The target is sugar fermentation stimulation protein B (Ner-like protein) from Enterobacterales.

Target sequence: MNNVRNDWHQADIIAALRKRGTTLAAVSREAGLSSSTLANTLSRPWPKGEWIIANYLEIYPSEIWPSCYFDS

Starting antibody Fv, with heavy (HC) and light (LC) chains each numbered sequentially: VH: EVQLVESGGVLVKPGGSLKLSCAASGFTVSEYLMSWVRQTPEKRLEWVATIVRNGDIVYYTDDVKGRFTVSRDNARNNLFLQMSHLRSEDTGIYYCSRGKKGGFPAFWGRGTTLTVSS VL: DIQMTQSPTSLSVSVGETVTITCRISENIYNLLAWYQQKEGKSPQLLVYAASKLADGVPSRFSGSGSGTQYSLKINSLQSEDFGNYYCQHNLGLPRTFGGGTKVEIK

The two are predicted to dock like this:
């Protein structure tokens, strides 16, 4: 059964952050990381980075990247 | 006004089963992360489970996997915690909470007390 | 699992004193830390999230600080309504563990 739901596009993640008045670079710095660290992890997922982004968006990573959660 | 009201907590013997309810008002439960958190008699707080808004995926703490099930009734705006094979260490006050600020439980109900004792 | 050690376990203080509570964590949690207050007979209330951001309606005498593996909650000029239990919590992954609590009581 193919139960892969659509992962958010990177543009949708960025737009969601903009609606909250912030940027991925700012979220990265608030996490104590370099400004580019979270942006770089969007193409190569880092599980802790996913939690940082998801928590800032006030959701769990399974909503943003369902492909990681529906293959089991 | 956001309001969460838990109910169903009683005295249960070890091995027993019980279903707790959480009635929500002032918001729609399916639009938020909803969690069950319990407080032990020693006043420690323990996360029990979270139901995410997308796809009804539920995450459980290891102690309760296979024994507890979270469900929701979106039409009635209710959240449930079905518990089985209860143990004395499940004793505590069970809170229903809504995730908000940074994904943390920001709104908590009054709690309902479960006692598991012979 | 991420381990959270809260200190002190209890404090006896007078109104007007400044209180600092510390949470040590077993690994970097990237400022994903909250502080809660629980008054006797009540449910927990969120005070601070993201290590240093005050929740809505929380008095400015409360402040959170720290980074990495050590975080603090400070209460400047403690008021009579501030007595109770305080808890830290992280939300980096699962399980979302709480500190063991700190009881702040009247001297």

All structures and effects described here are computed predictions, and no binding has been measured.

Relative to the starting design, which serves as the first reference, LC R96->F does essentially nothing to predicted binding. The arginine, in CDR-L3, hydrogen-bonds to target N55 and Y60 and lies against Y60. Phenylalanine gives up both bonds but packs against target W51 and Y60, while LC L32 gains contact with target N55. The added packing may offset the lost polar contacts, and the change is not kept.

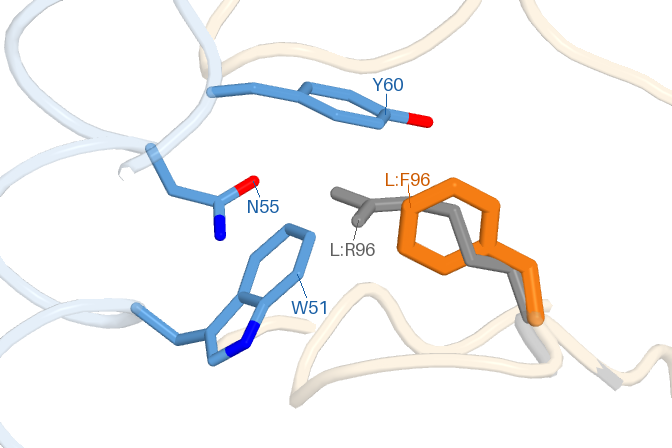
LC R96->F beside target W51, N55 and Y60, with the old side chain in gray, the new one in orange and target residues in blue. These views use one predicted model apiece and draw its polar contacts as dashes; a bond that most other predictions lack is treated as absent in the text.

Here LC L94->F lowers predicted binding. Both side chains at this CDR-L3 position rest on target W51 and Y60, but with phenylalanine, HC T50 loses its hydrogen bond and packing with Y60, and HC Y59 loses its bond to target S62. The larger ring probably disturbs the heavy chain's fit around Y60.

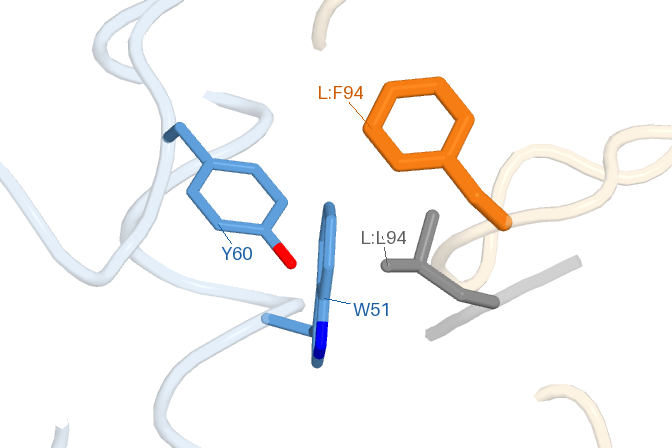
LC L94->F with target W51 and Y60.

The binder is next changed by LC L92->G, and the model predicts impaired binding. The leucine, also in CDR-L3, lies against target K48. Glycine removes that surface and may loosen the loop, but the complex cannot be placed reliably, so its contacts are unknown.

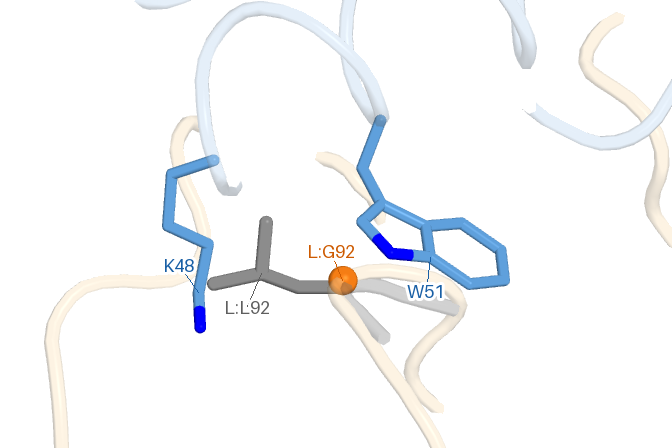
LC L92->G with target K48 and W51.

The expected effect of LC L92->D is to reduce binding sharply. Aspartate might seem a natural partner for target K48, yet this candidate also lacks a dependable structure. The leucine may be serving as a nonpolar surface for the lysine's hydrocarbon stem, a role that a short, charged side chain fills poorly.

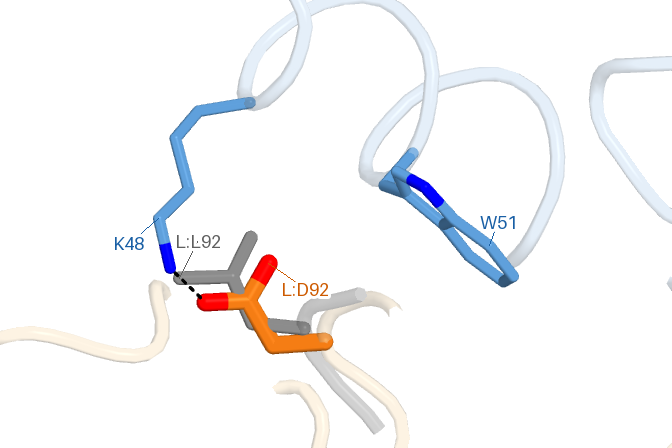
LC L92->D with target K48 and W51.

In CDR-L2, LC K53->R keeps predicted binding steady. Lysine forms a salt bridge with target E30, and arginine forms the same bridge with no other difference in contacts. The two appear interchangeable, and the reference retains lysine.

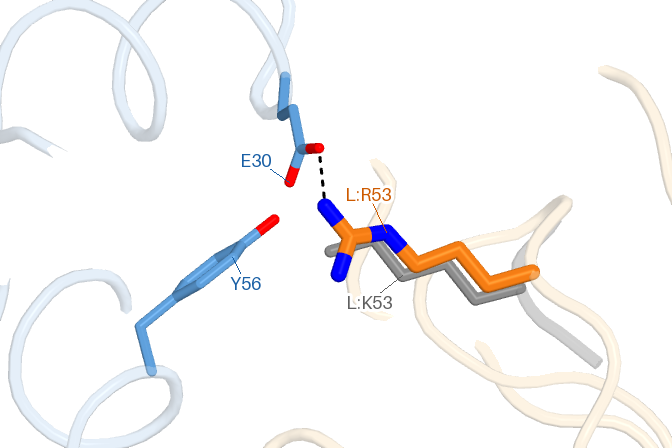
LC K53->R with target E30 and Y56.

When the binder is changed by HC Y59->G, predicted binding weakens. This CDR-H2 tyrosine packs against target Y60 and hydrogen-bonds to target S62, whereas glycine makes no lasting contact. HC T50 also loses its hold on Y60, and LC R96 its bond to target N55, although LC L32 now reaches N55. The ring seems to support a wider network around Y60.

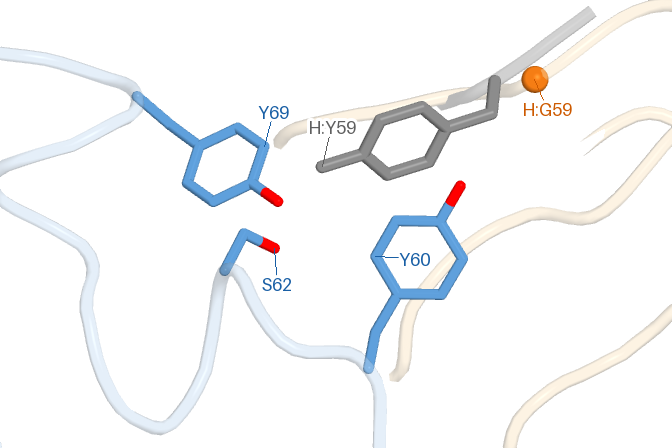
HC Y59->G with target Y60, S62 and Y69.

What LC N31->D does to modelled binding is reduce it severely. The asparagine, in CDR-L1, hydrogen-bonds to the backbone of target E30. Aspartate has nearly the same shape, but it lacks the amide hydrogen-bond donor and brings a negative charge close to a glutamate. Either could account for the loss, though the candidate's placement is too uncertain to tell.

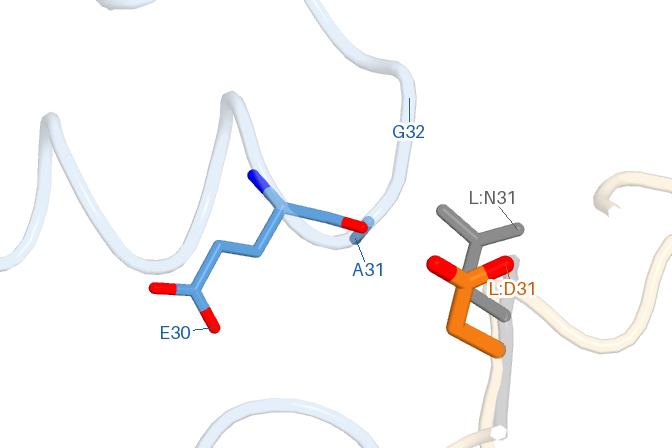
LC N31->D with target E30, A31 and G32.

In CDR-H3, HC G103->D lowers predicted binding. The glycine makes a backbone-to-backbone hydrogen bond with target N55. Aspartate instead bonds to and packs against target Y60, while LC R96 loses its bond to N55 and LC L32 moves into contact with that residue. The new contacts apparently do not repay the loss of the close backbone approach that glycine allows.

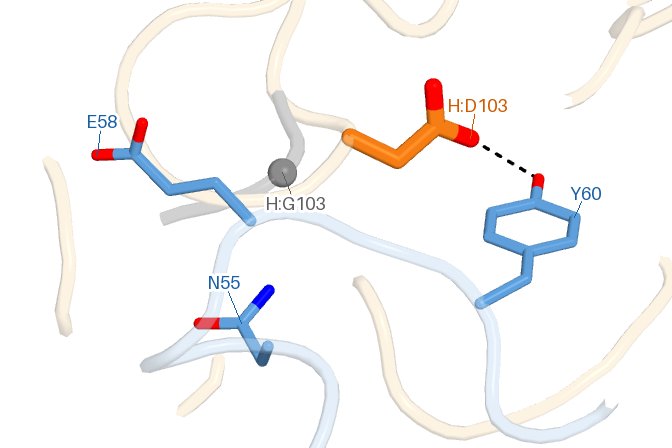
HC G103->D with target N55, E58 and Y60.

The binder is changed by HC N54->R, with no net effect on predicted binding. This CDR-H2 asparagine has no stable contact with the target, and arginine only grazes target E63, P66 and F70. Elsewhere, HC K100 comes near the similarly charged target R20. Position 54 seems too peripheral to contribute much, and the change is set aside.

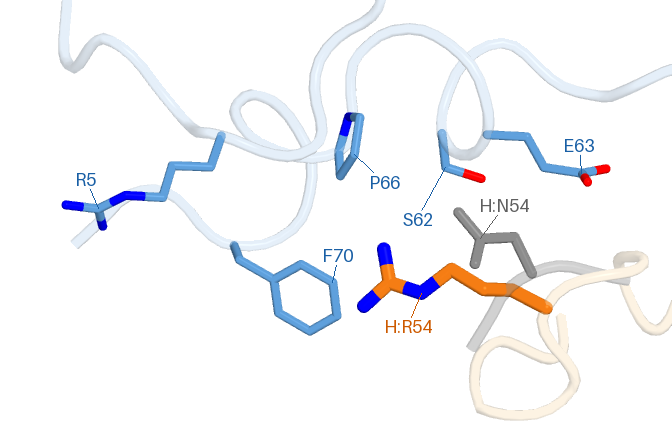
HC N54->R with target R5, S62, E63, P66 and F70.

Compared with the reference, LC K53->H makes essentially no difference to expected binding. The salt bridge to target E30 gives way to a marginal contact from the shorter, largely neutral histidine. That bridge therefore seems to add little, and the starting design remains the reference.

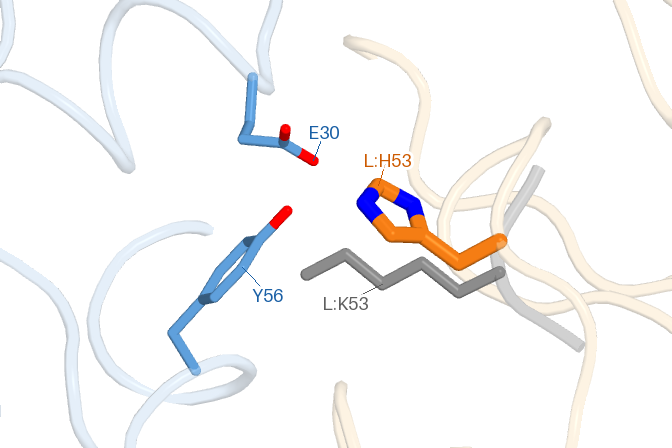
LC K53->H with target E30 and Y56.

Here LC L94->I raises predicted binding. Leucine touches both target W51 and Y60, while isoleucine keeps only W51, and HC D56 gains packing against target F70. Given the result with phenylalanine, a compact side chain that branches near the backbone may leave more room around Y60 and let the heavy chain settle. This candidate becomes the reference.

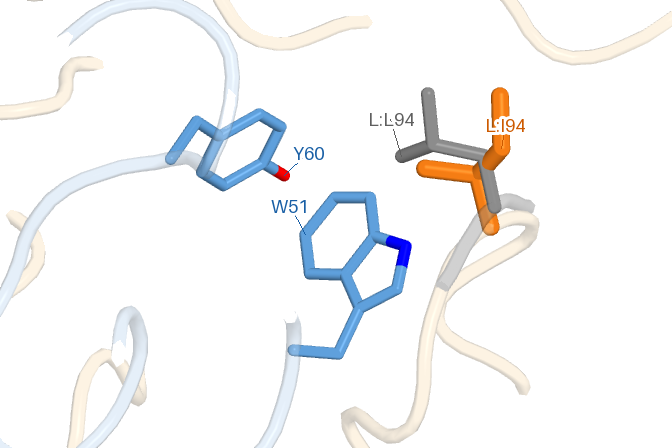
LC L94->I with target W51 and Y60.

The new reference is changed by LC K53->R, and no net effect on binding is predicted. As before, arginine simply takes over the salt bridge with target E30. The position is no more sensitive with LC I94 present, and lysine stays.

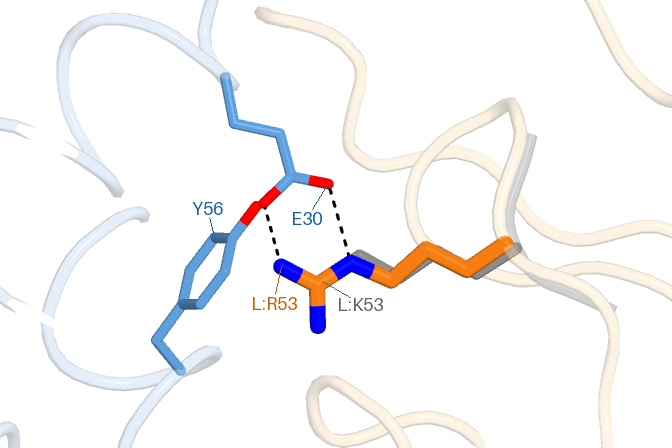
LC K53->R with target E30 and Y56.

The computed effect of LC L92->Y is to reduce binding greatly. Tyrosine packs against target K48 just as leucine does. HC V52 and HC R53 even gain packing with target E63, and LC N91 with target N55. These contacts do not explain the loss, although a bulky ring could be straining the fit of CDR-L3.

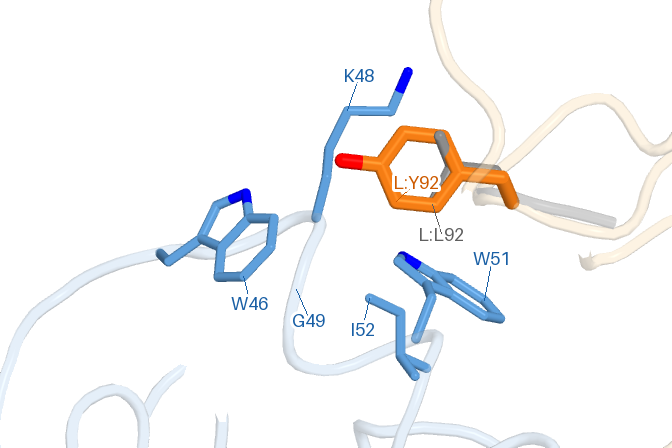
LC L92->Y with target W46, K48, G49, W51 and I52.

In CDR-H2, HC Y59->F raises predicted binding. In the current reference the tyrosine packs against target Y60 but no longer bonds to target S62, so its hydroxyl has no evident partner on the target. Phenylalanine keeps Y60 and adds target Y69, while the backbone of HC K101 gains a hydrogen bond to target E58. Together with the glycine result, this suggests that the ring is the useful part and fits its aromatic neighbours better without the hydroxyl. The change joins LC L94->I in the reference.

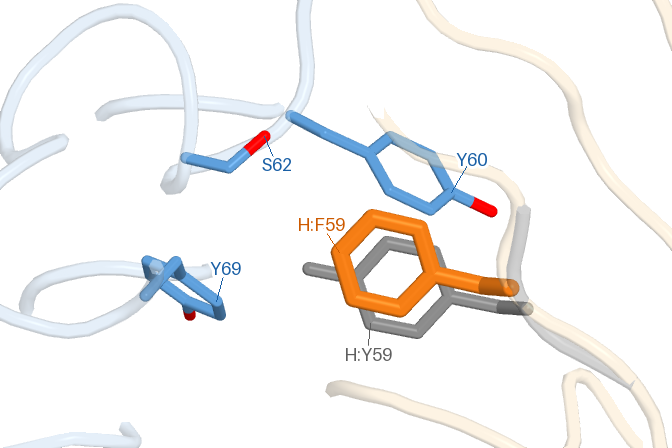
HC Y59->F with target Y60, S62 and Y69.

The binder is changed by HC G102->R, and what follows in the model is enhanced binding. This CDR-H3 glycine only brushes target N55 and E58. Arginine reaches a salt bridge with target E30 and both hydrogen-bonds to and lies against target Y56. An unfavourable approach of HC K100 to target R20, present in the reference, also disappears. A long, positive side chain seems well suited to a glutamate with an aromatic ring nearby, and the change is carried forward.

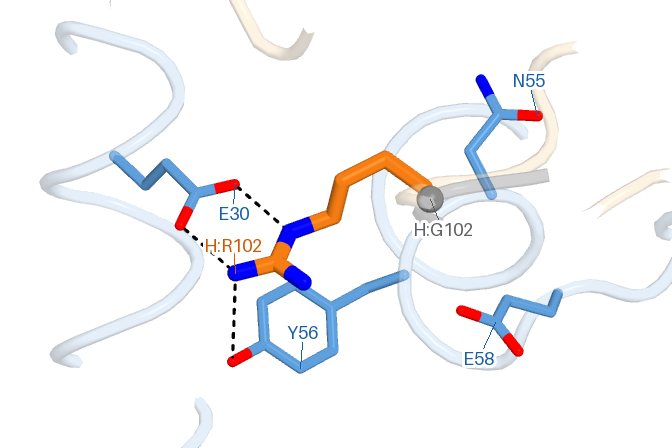
HC G102->R with target E30, N55, Y56 and E58.

Relative to this reference, LC L92->D reduces predicted binding sharply. This time the contacts can be read: aspartate preserves the packing against target K48 and adds a salt bridge to it. HC V52 gains contact with target E63, but HC L33 loses target E58 and LC R96 loses its bond to target N55. The ion pair may not repay the cost of stripping water from a carboxylate. Since glycine and tyrosine also fare worse, the site appears to prefer a nonpolar side chain of moderate size.

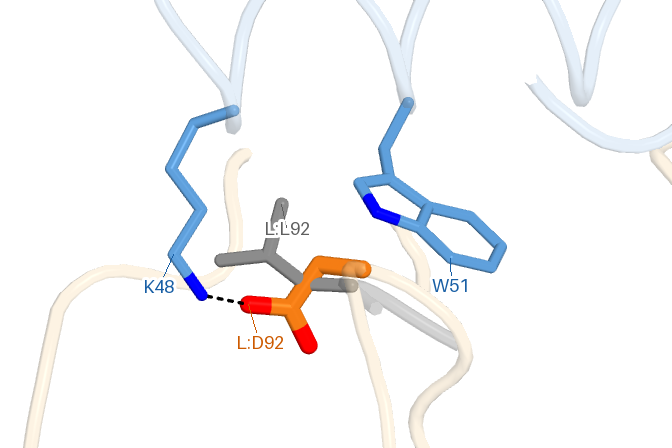
LC L92->D with target K48 and W51.

The best design overall combines LC L94->I + HC Y59->F + HC G102->R. It is predicted to bind far better than the starting design, and its interface is modelled with confidence.

Final sequence: VH: EVQLVESGGVLVKPGGSLKLSCAASGFTVSEYLMSWVRQTPEKRLEWVATIVRNGDIVFYTDDVKGRFTVSRDNARNNLFLQMSHLRSEDTGIYYCSRGKKRGFPAFWGRGTTLTVSS VL: DIQMTQSPTSLSVSVGETVTITCRISENIYNLLAWYQQKEGKSPQLLVYAASKLADGVPSRFSGSGSGTQYSLKINSLQSEDFGNYYCQHNLGIPRTFGGGTKVEIK

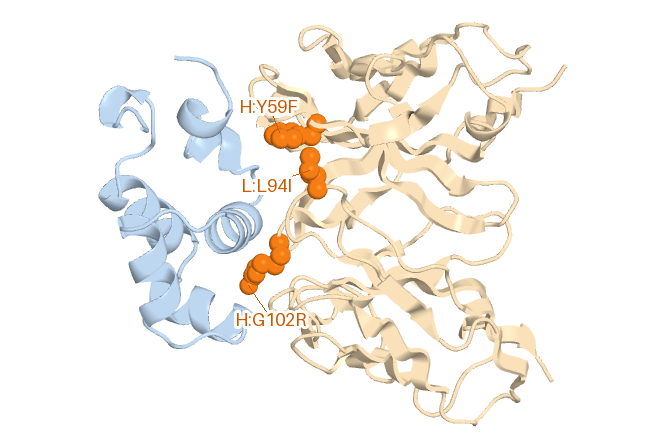
The whole final complex, with the target in pale blue, the binder in pale orange and the side chains that differ from the start as orange spheres.

The predictions favor a binder that encloses target Y60 without crowding it. HC L33, T50, V52 and F59 and LC R96 share this task, with a nonpolar ring preferred at HC 59, where it also reaches target Y69. Next to target W51, LC 94 does best with isoleucine. On the helix carrying target K48 and I52, the modelled interface rests on LC Y30, LC L32 and a medium-sized aliphatic residue at LC 92, while LC N91 and the backbone of HC G103 provide hydrogen bonds to target N55. Around target E30, the predictions favor a neutral amide at LC 31 and an arginine at HC 102 that also engages target Y56.

LC 53, LC 96 and HC 54 tolerate the substitutions tried, with no predicted gain. The changes to avoid are aspartate at LC 31, LC 92 or HC 103, aromatic bulk at LC 92 or LC 94, and glycine at LC 92 or HC 59. In these models an added salt bridge or extra packing is no guarantee of improvement, and the favored side chains are those that suit their site while leaving the surrounding fit intact.